# Mutating a minibinder against a bacterial DUF3224 protein

The target is a bacterial DUF3224 domain-containing protein, with this sequence: MTQHAKGSFEVKIIPQSPTTDSTLGRMDIDKTYHGDLEAHATGTMLTAMGSGQGNGVYVAVERVTGALAGKSGSFALAHKGVMDNGAQSLVITIVPESGTGALAGITGSLNIIIKDGGHFYTLDYTLPQ

The starting design is a 76-residue minibinder: MKKLTEEQKKLVKQIVKFYYLIKSMEGVSFDDIKVEQFKDYELYFEEDEDGNYTVTVVDKETGEEQVLKFKKEDLQ

Folding the sequences together gives this model.
Amino acid sequence: MTQHAKGSFEVKIIPQSPTTDSTLGRMDIDKTYHGDLEAHATGTMLTAMGSGQGNGVYVAVERVTGALAGKSGSFALAHKGVMDNGAQSLVITIVPESGTGALAGITGSLNIIIKDGGHFYTLDYTLPQ
Amino acid sequence: MKKLTEEQKKLVKQIVKFYYLIKSMEGVSFDDIKVEQFKDYELYFEEDEDGNYTVTVVDKETGEEQVLKFKKEDLQ
């Protein structure tokens, strides 16, 4: 049965030292999740820029450690974001078999919602019986 | 004021280039971007309607300013 979590988060993006290829980038991510997910996450983002303003792809992985709806453990997320001449898509999924502790076997996907200057998420997830 | 190094200027340019990609999807702003190399500076990012960027670098101690300009065609 799919379950739903929601809340807010804060994020820090820490660009790494410049690369030799100006179309590629690397950044560290530090997030704090609040709400149904009470957790801290660290990870890495990689970017590749295309021609024209804002076109490109980012990928990221992060490990989220804390509690989800009172269940303690961790899991990893993988992101792929695409900007294609103003069209954007973002897919964030739980990495297969990345769950630990009470979150072992977790599967699902996360959505990011930006409104009123705030950073919000929804997480649609399933735990094994 | 000590002029920014070429490494620092490259990093500023990379931040501007990546900003469009990540701001609408991860909800970040320039204030969420942390750079150890600029801990002694305030950075102010301004985009005009043509997509050009001006980055004003202010020395926190002296208040002196250095301005970097990036045309949109140079950010591809």

The site is mostly beta strand. The binder's first helix lies across a largely hydrophobic surface that includes target Met27, Met45, Met49 and Tyr58, and it ends near target Lys31 and His79. The following binder loop runs alongside the target strand from Val11 to Pro15.

All structures and binding effects described here are computed, not measured. Each variant is compared with the parent sequence, the best design so far, which stays in place unless a replacement is stated.

## Around the target's Val11–Pro15 strand

Asp32Asn, in the binder loop, is predicted to be tolerated. Both residues form a backbone-to-backbone hydrogen bond with target Ile13, which needs no particular side chain. Asn also touches target Val11 and hydrogen-bonds to its backbone, without apparent benefit.

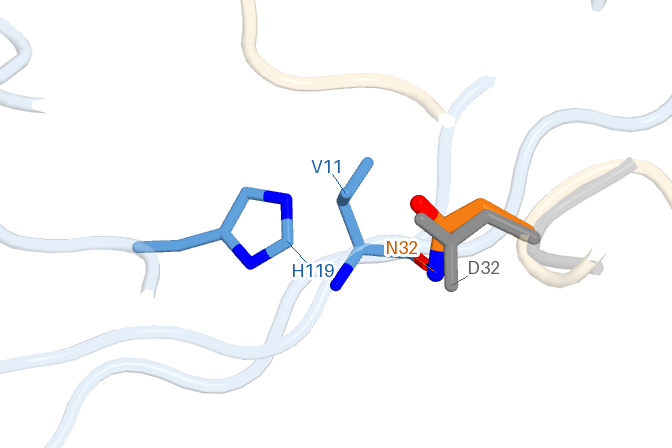
Asp32Asn near target Val11 and His119, with the old side chain gray, the new one orange and target residues blue. Only one of the repeated predictions is pictured each time, with dashes for its possible hydrogen bonds; the text counts only contacts that most of the models share.

Ile15Phe, in the helix, underperforms in silico. Ile rests against target Pro15, whereas the Phe variant cannot be placed reliably on the target. The aromatic ring may be too large for this spot.

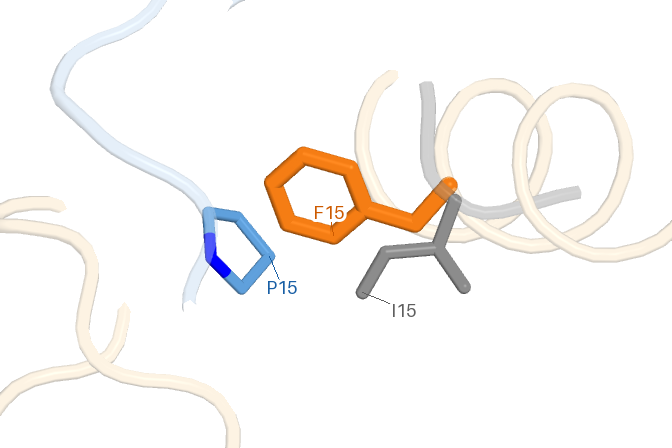
Ile15Phe beside target Pro15.

With Gln37Leu, predicted binding is essentially unchanged. The loop's Gln only grazes target Ser17. Leu leans on target Gln16 while binder Val35 loses contact with target Pro15, possibly an even trade.

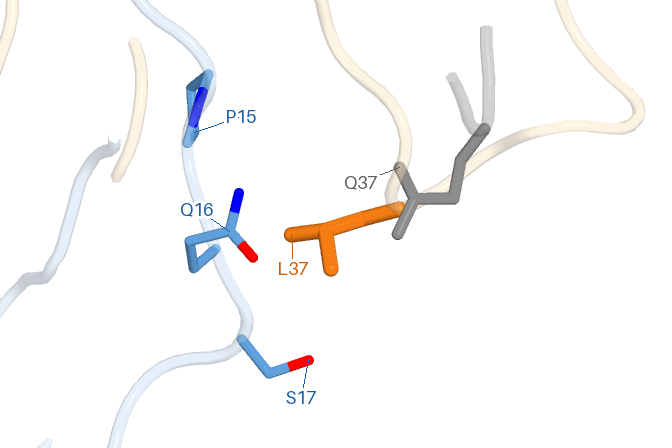
Gln37Leu with target Pro15, Gln16 and Ser17.

Val35Ala comes out level in the prediction. Val sits against target Pro15 and the smaller Ala hardly reaches it, so this loop contact seems to contribute little.

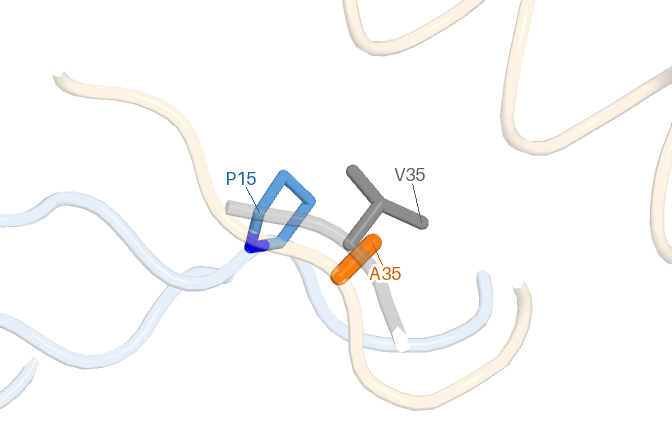
Val35Ala next to target Pro15.

## The end of the helix and the adjoining loop

Tyr20Phe + Glu26Arg + Gln76Val is predicted to be damaging. In the parent, Tyr20 hydrogen-bonds to target Gln53, and the C-terminal Gln76 skims target Gly50 and Gly52. Glu26, at the helix tip, forms a salt bridge with target Lys31 and hydrogen bonds with target Tyr58 and His79. The variant has no dependable binding pose. Placing Arg near a lysine is a plausible cause, but the three mutations cannot be separated.

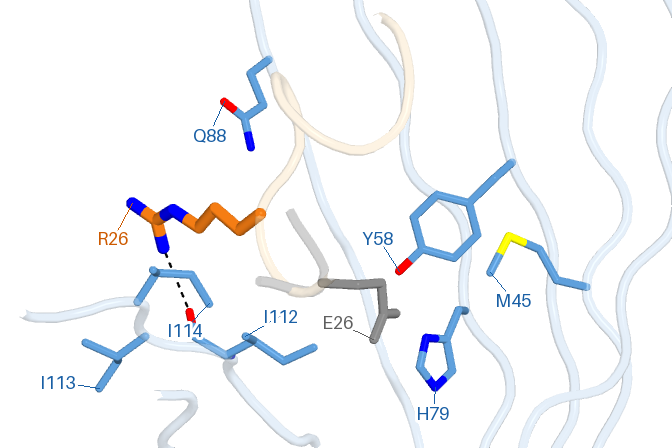
Glu26Arg among target residues including Met45, Tyr58 and His79.

Ser29Lys outperforms the parent in silico. Ser, just past the helix, has no stable partner, while the longer Lys lies against target His119, probably extending the interface. Along the helix, Ile22 gains contact with target Tyr58, although Gln14 and Leu21 lose target Pro18 and Val57, respectively. This variant becomes the parent sequence.

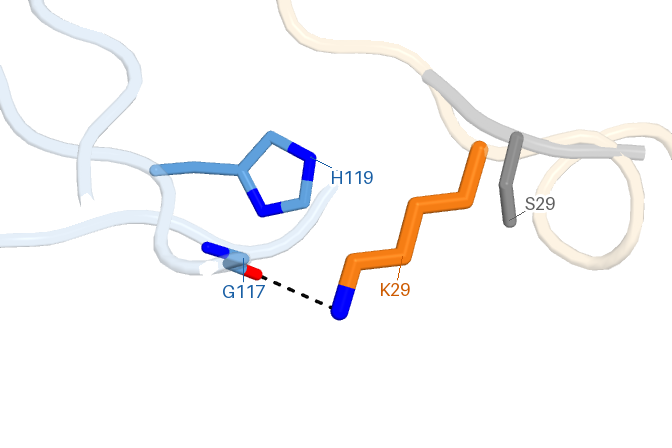
Ser29Lys with target Gly117 and His119.

Val35Trp gives a predicted loss. Trp gives up Val's contact with target Pro15 and finds no lasting substitute. The helix gains contacts around target Pro18, but binder Lys29 leaves target His119 and binder Ile22 leaves target Tyr58. Since Ala is tolerated here, the likely problem is bulk that shifts the binder.

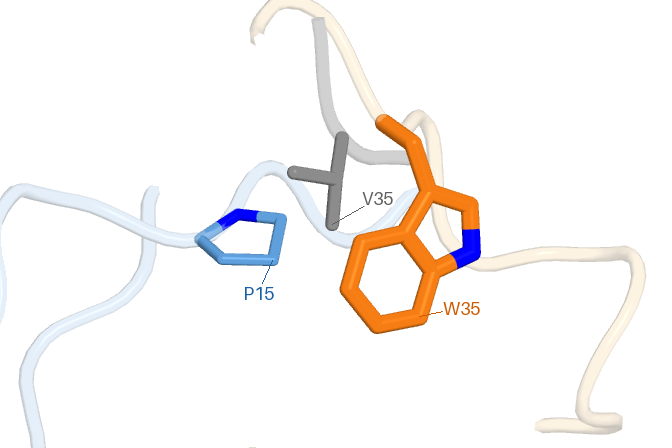
Val35Trp beside target Pro15.

Predicted binding is weaker with Glu26Leu. Leu still touches target Tyr58, but cannot form Glu's salt bridge with target Lys31 or its hydrogen bonds. Binder Leu21 and Ile22 also lose their contacts with that tyrosine. Hydrophobic contact alone appears to be a poor replacement for the carboxylate.

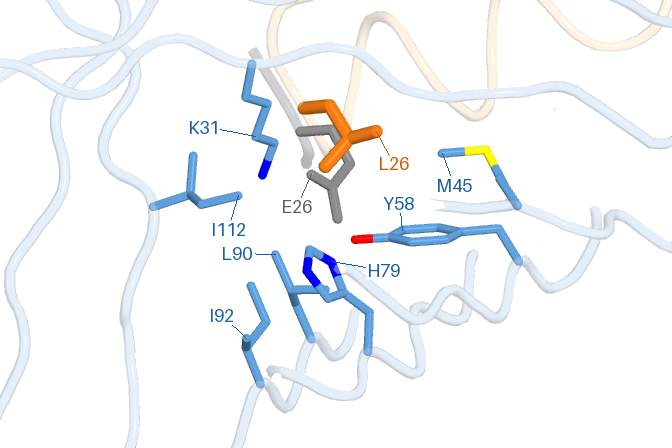
Glu26Leu with target Lys31, Tyr58, His79 and nearby hydrophobic residues.

Phe18Gln + Glu26Asp + Ile33Leu comes out behind in the prediction. In the helix, Gln18 keeps Phe's contact with target Met27 but loses target Thr47. Asp26 retains only the hydrogen bond to target Tyr58. In the loop, Leu33 touches target Ile13 instead of Pro15. Any of these could contribute.

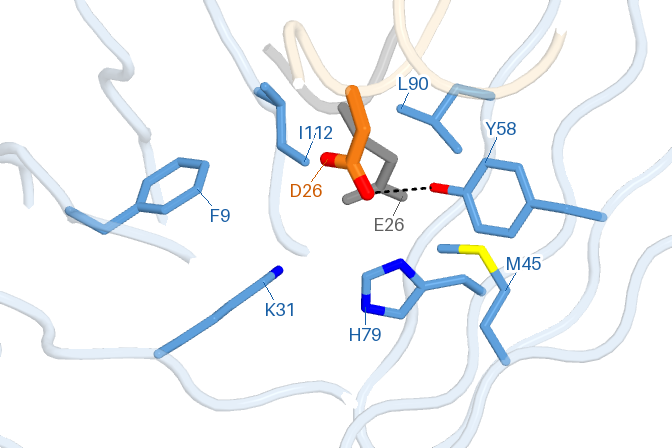
Glu26Asp, from the triple mutant, with target Lys31, Tyr58 and His79.

Glu26Asp alone produces a large predicted loss. No reliable pose emerges, so Glu's polar network has no clear counterpart. Asp has the same charge but is one methylene shorter, which suggests that reach matters too. The contacts do not explain why the triple mutant suffers less.

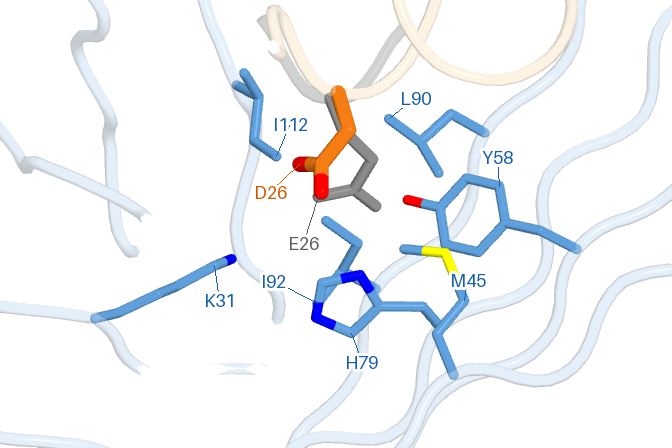
Glu26Asp on its own, with target Lys31, Met45, Tyr58 and His79.

Ser24Asp, in the helix, is predicted to be advantageous. Ser hydrogen-bonds to target Gln88, whereas Asp only brushes target Gln88 and Ile114, so the contacts do not account for the gain. The mutation joins Ser29Lys in the parent sequence.

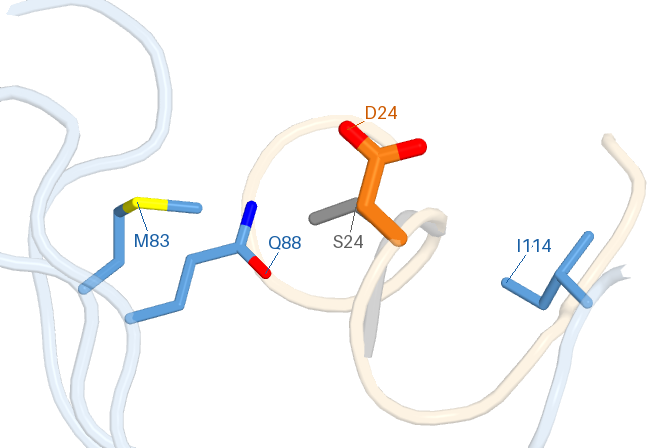
Ser24Asp near target Met83, Gln88 and Ile114.

## Hydrophobic contacts of the loop and helix

Ile33Leu on its own underperforms in silico. The side chain moves from target Pro15 to Ile13, while binder Phe18 loses target Ile13 and Met45 and picks up Met49. Ile and Leu are the same size, so the position of the branch probably determines how well the loop and helix fit together on the target.

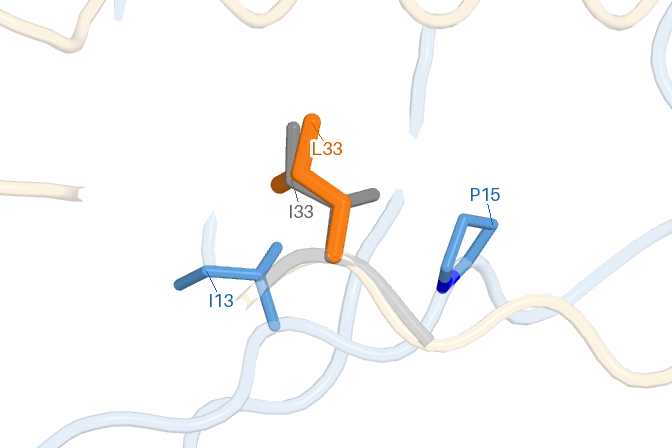
Ile33Leu with target Ile13 and Pro15.

For Tyr20Leu + Leu21Tyr + Met25Phe, all in the helix, predicted binding is weaker. Leu20 loses Tyr's contact with target Gln53. Tyr21 hydrogen-bonds to the backbone of target Val57 and Tyr58, but abandons Leu's contacts with target Thr47 and Met49. Phe25 touches the same patch as Met, including target Tyr58, Val82 and Leu90. The new hydrogen bonds may not repay the lost packing, though no single mutation can be blamed.

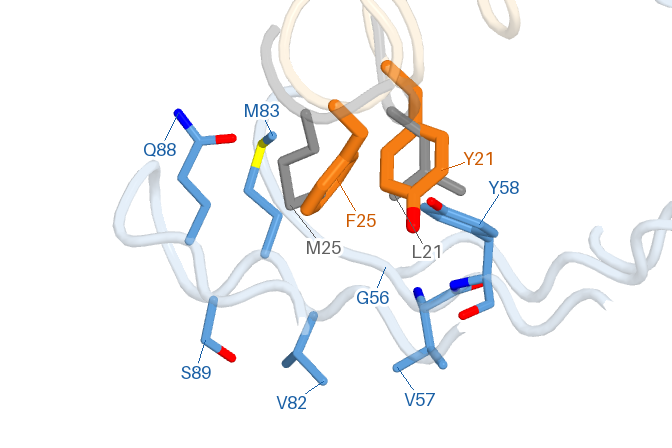
Leu21Tyr and Met25Phe with target residues including Gly56, Val57, Tyr58, Val82 and Met83.

Phe18Met makes no appreciable difference to the prediction. Met keeps Phe's contacts with target Met27 and Thr47, and exchanges target Ile13 and Met45 for Gly25. A flexible hydrophobic side chain seems to serve as well as a ring here.

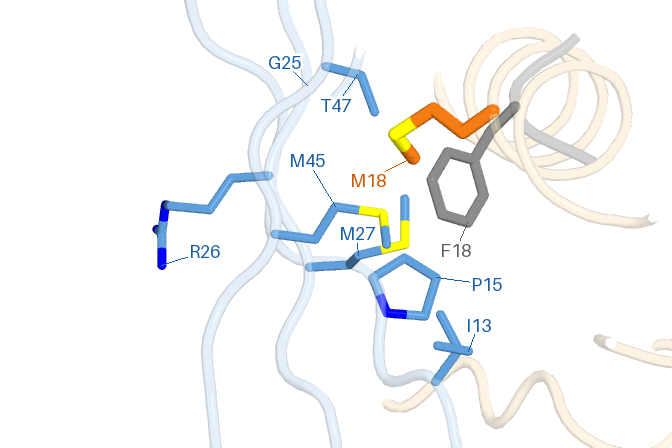
Phe18Met with target Ile13, Gly25, Met27, Met45 and Thr47.

Leu11Phe + Phe18Met + Asp31Lys comes out ahead in the prediction. Leu11 scarcely reaches target Pro18, whereas Phe spreads over target Gln16, Ser17 and Pro18. Met18 touches target Gly25, Met27 and Met49, and binder Gln14 gains a hydrogen bond to the backbone of target Leu24. Neither Asp nor Lys at binder loop position 31 has a steady partner.

Because Phe18Met alone is neutral, the broader contact of Phe11 is a tempting explanation, but a charge effect or cooperation among the mutations is also possible. All three enter the parent sequence.

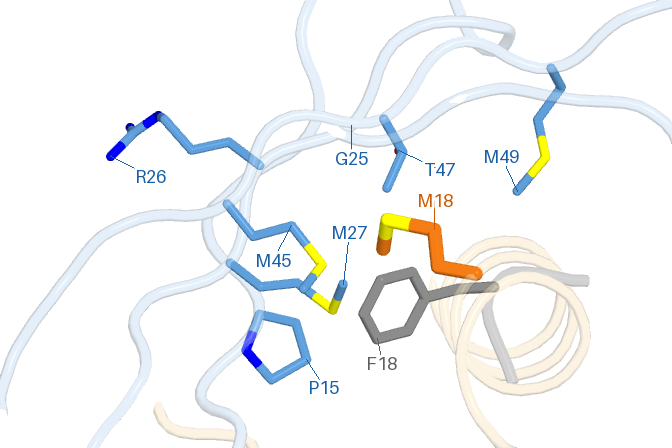
Phe18Met, from the triple mutant, with target Gly25, Met27, Thr47 and Met49.

## The strand-pairing loop and the helix tip

Lys34Asn is predicted to be damaging. Like Lys, Asn lies against target Lys12 and pairs its backbone with target Ile13. These unchanged contacts offer no explanation.

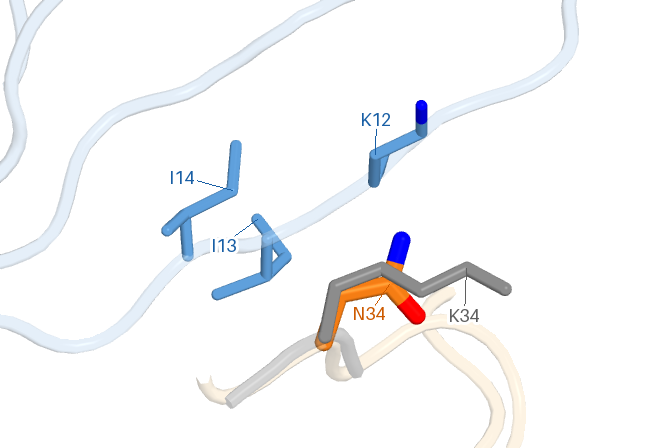
Lys34Asn alongside target Lys12, Ile13 and Ile14.

Lys34Glu also brings a predicted loss. Glu keeps the same contacts and adds a salt bridge to target Lys12, while binder Val28 and Val35 lose target Val11 and Pro15, respectively. Exposed salt bridges often contribute little, since water competes for both charges. Taken with the Asn result, this suggests that Lys's long side chain or positive charge helps in a way the contacts do not reveal.

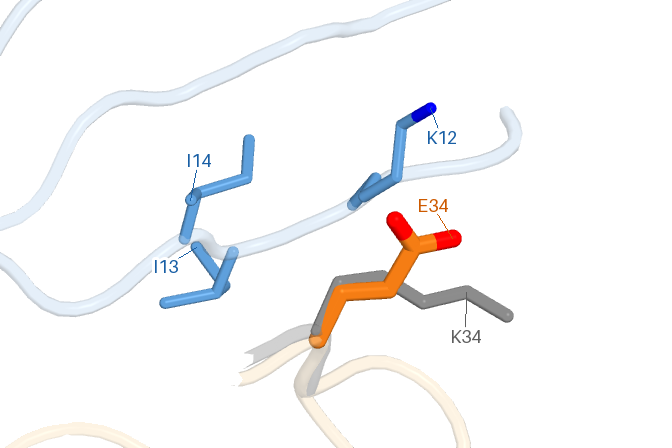
Lys34Glu alongside target Lys12, Ile13 and Ile14.

Val35Phe underperforms the parent in silico. Like Trp, Phe fails to keep Val's contact with target Pro15. Binder Phe11 also loses target Ser17, and binder Val28 loses target Val11, again suggesting that a large ring here disturbs the wider fit.

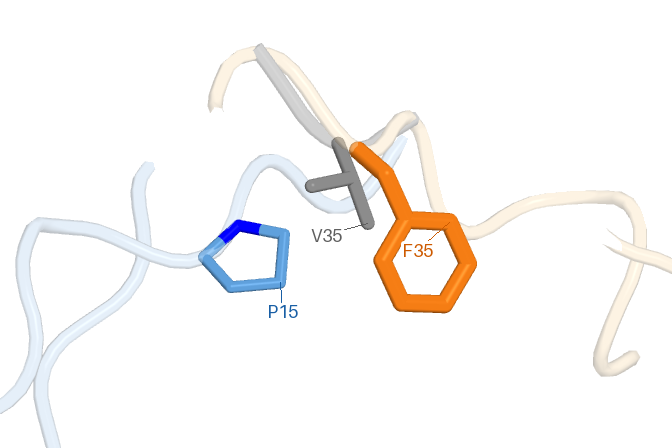
Val35Phe next to target Pro15.

With Glu26Leu in the current parent, predicted binding is much weaker. Leu touches target Tyr58 and its backbone hydrogen-bonds to target His119, but Glu's links to target Lys31 and His79 and its hydrogen bond to Tyr58 disappear. Binder Met25, Val28 and Lys29 lose contacts as well, so the carboxylate may hold this whole region in position.

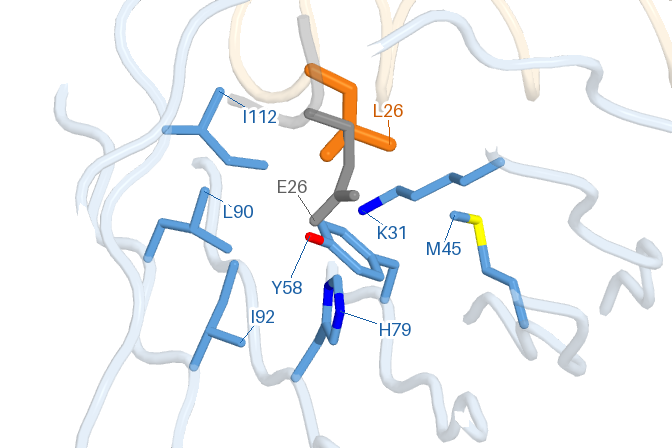
Glu26Leu in the current parent, with target Lys31, Met45, Tyr58 and His79.

## The complete interface

The best design carries Leu11Phe + Phe18Met + Ser24Asp + Ser29Lys + Asp31Lys. It outperforms the starting design by a wide margin in silico, and its interface is modelled with confidence.

Its sequence is: MKKLTEEQKKFVKQIVKMYYLIKDMEGVKFKDIKVEQFKDYELYFEEDEDGNYTVTVVDKETGEEQVLKFKKEDLQ

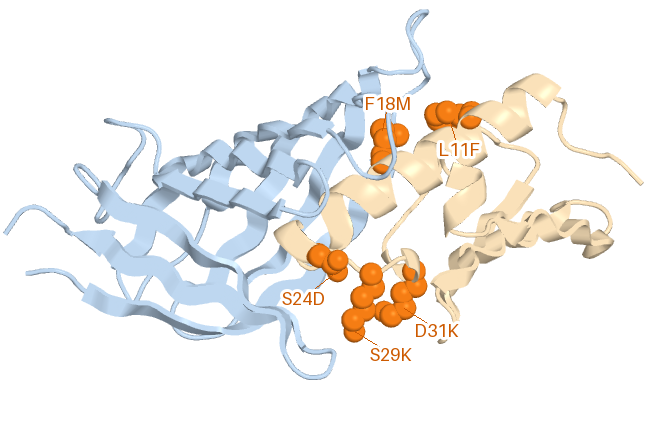
The final complex, with the target pale blue, the binder pale orange and the side chains that differ from the start as orange spheres.

The predictions favor, above all, Glu at binder position 26, with the charge and length to engage target Lys31, Tyr58 and His79. Both Leu and Asp fare poorly there. Around it, the modelled interface rests on hydrophobic helix residues: Ile15 against target Pro15, Phe or Met at 18 over target Met27, and Leu21, Ile22 and Met25 across the sheet around target Tyr58. Phe11 covers the target's Gln16–Pro18 stretch, though its benefit is seen only in combination.

In the loop, the favored design pairs the backbones of residues 32 and 34 with target Ile13, and keeps Ile33, Lys34 and a small side chain at 35. Lys29 against target His119 and Asp24 in the helix each give a predicted gain, while positions 32 and 37 accept the substitutions tried. The predictions argue against aromatic residues at 15 or 35, Leu at 33, and replacing Lys34, even to gain a salt bridge.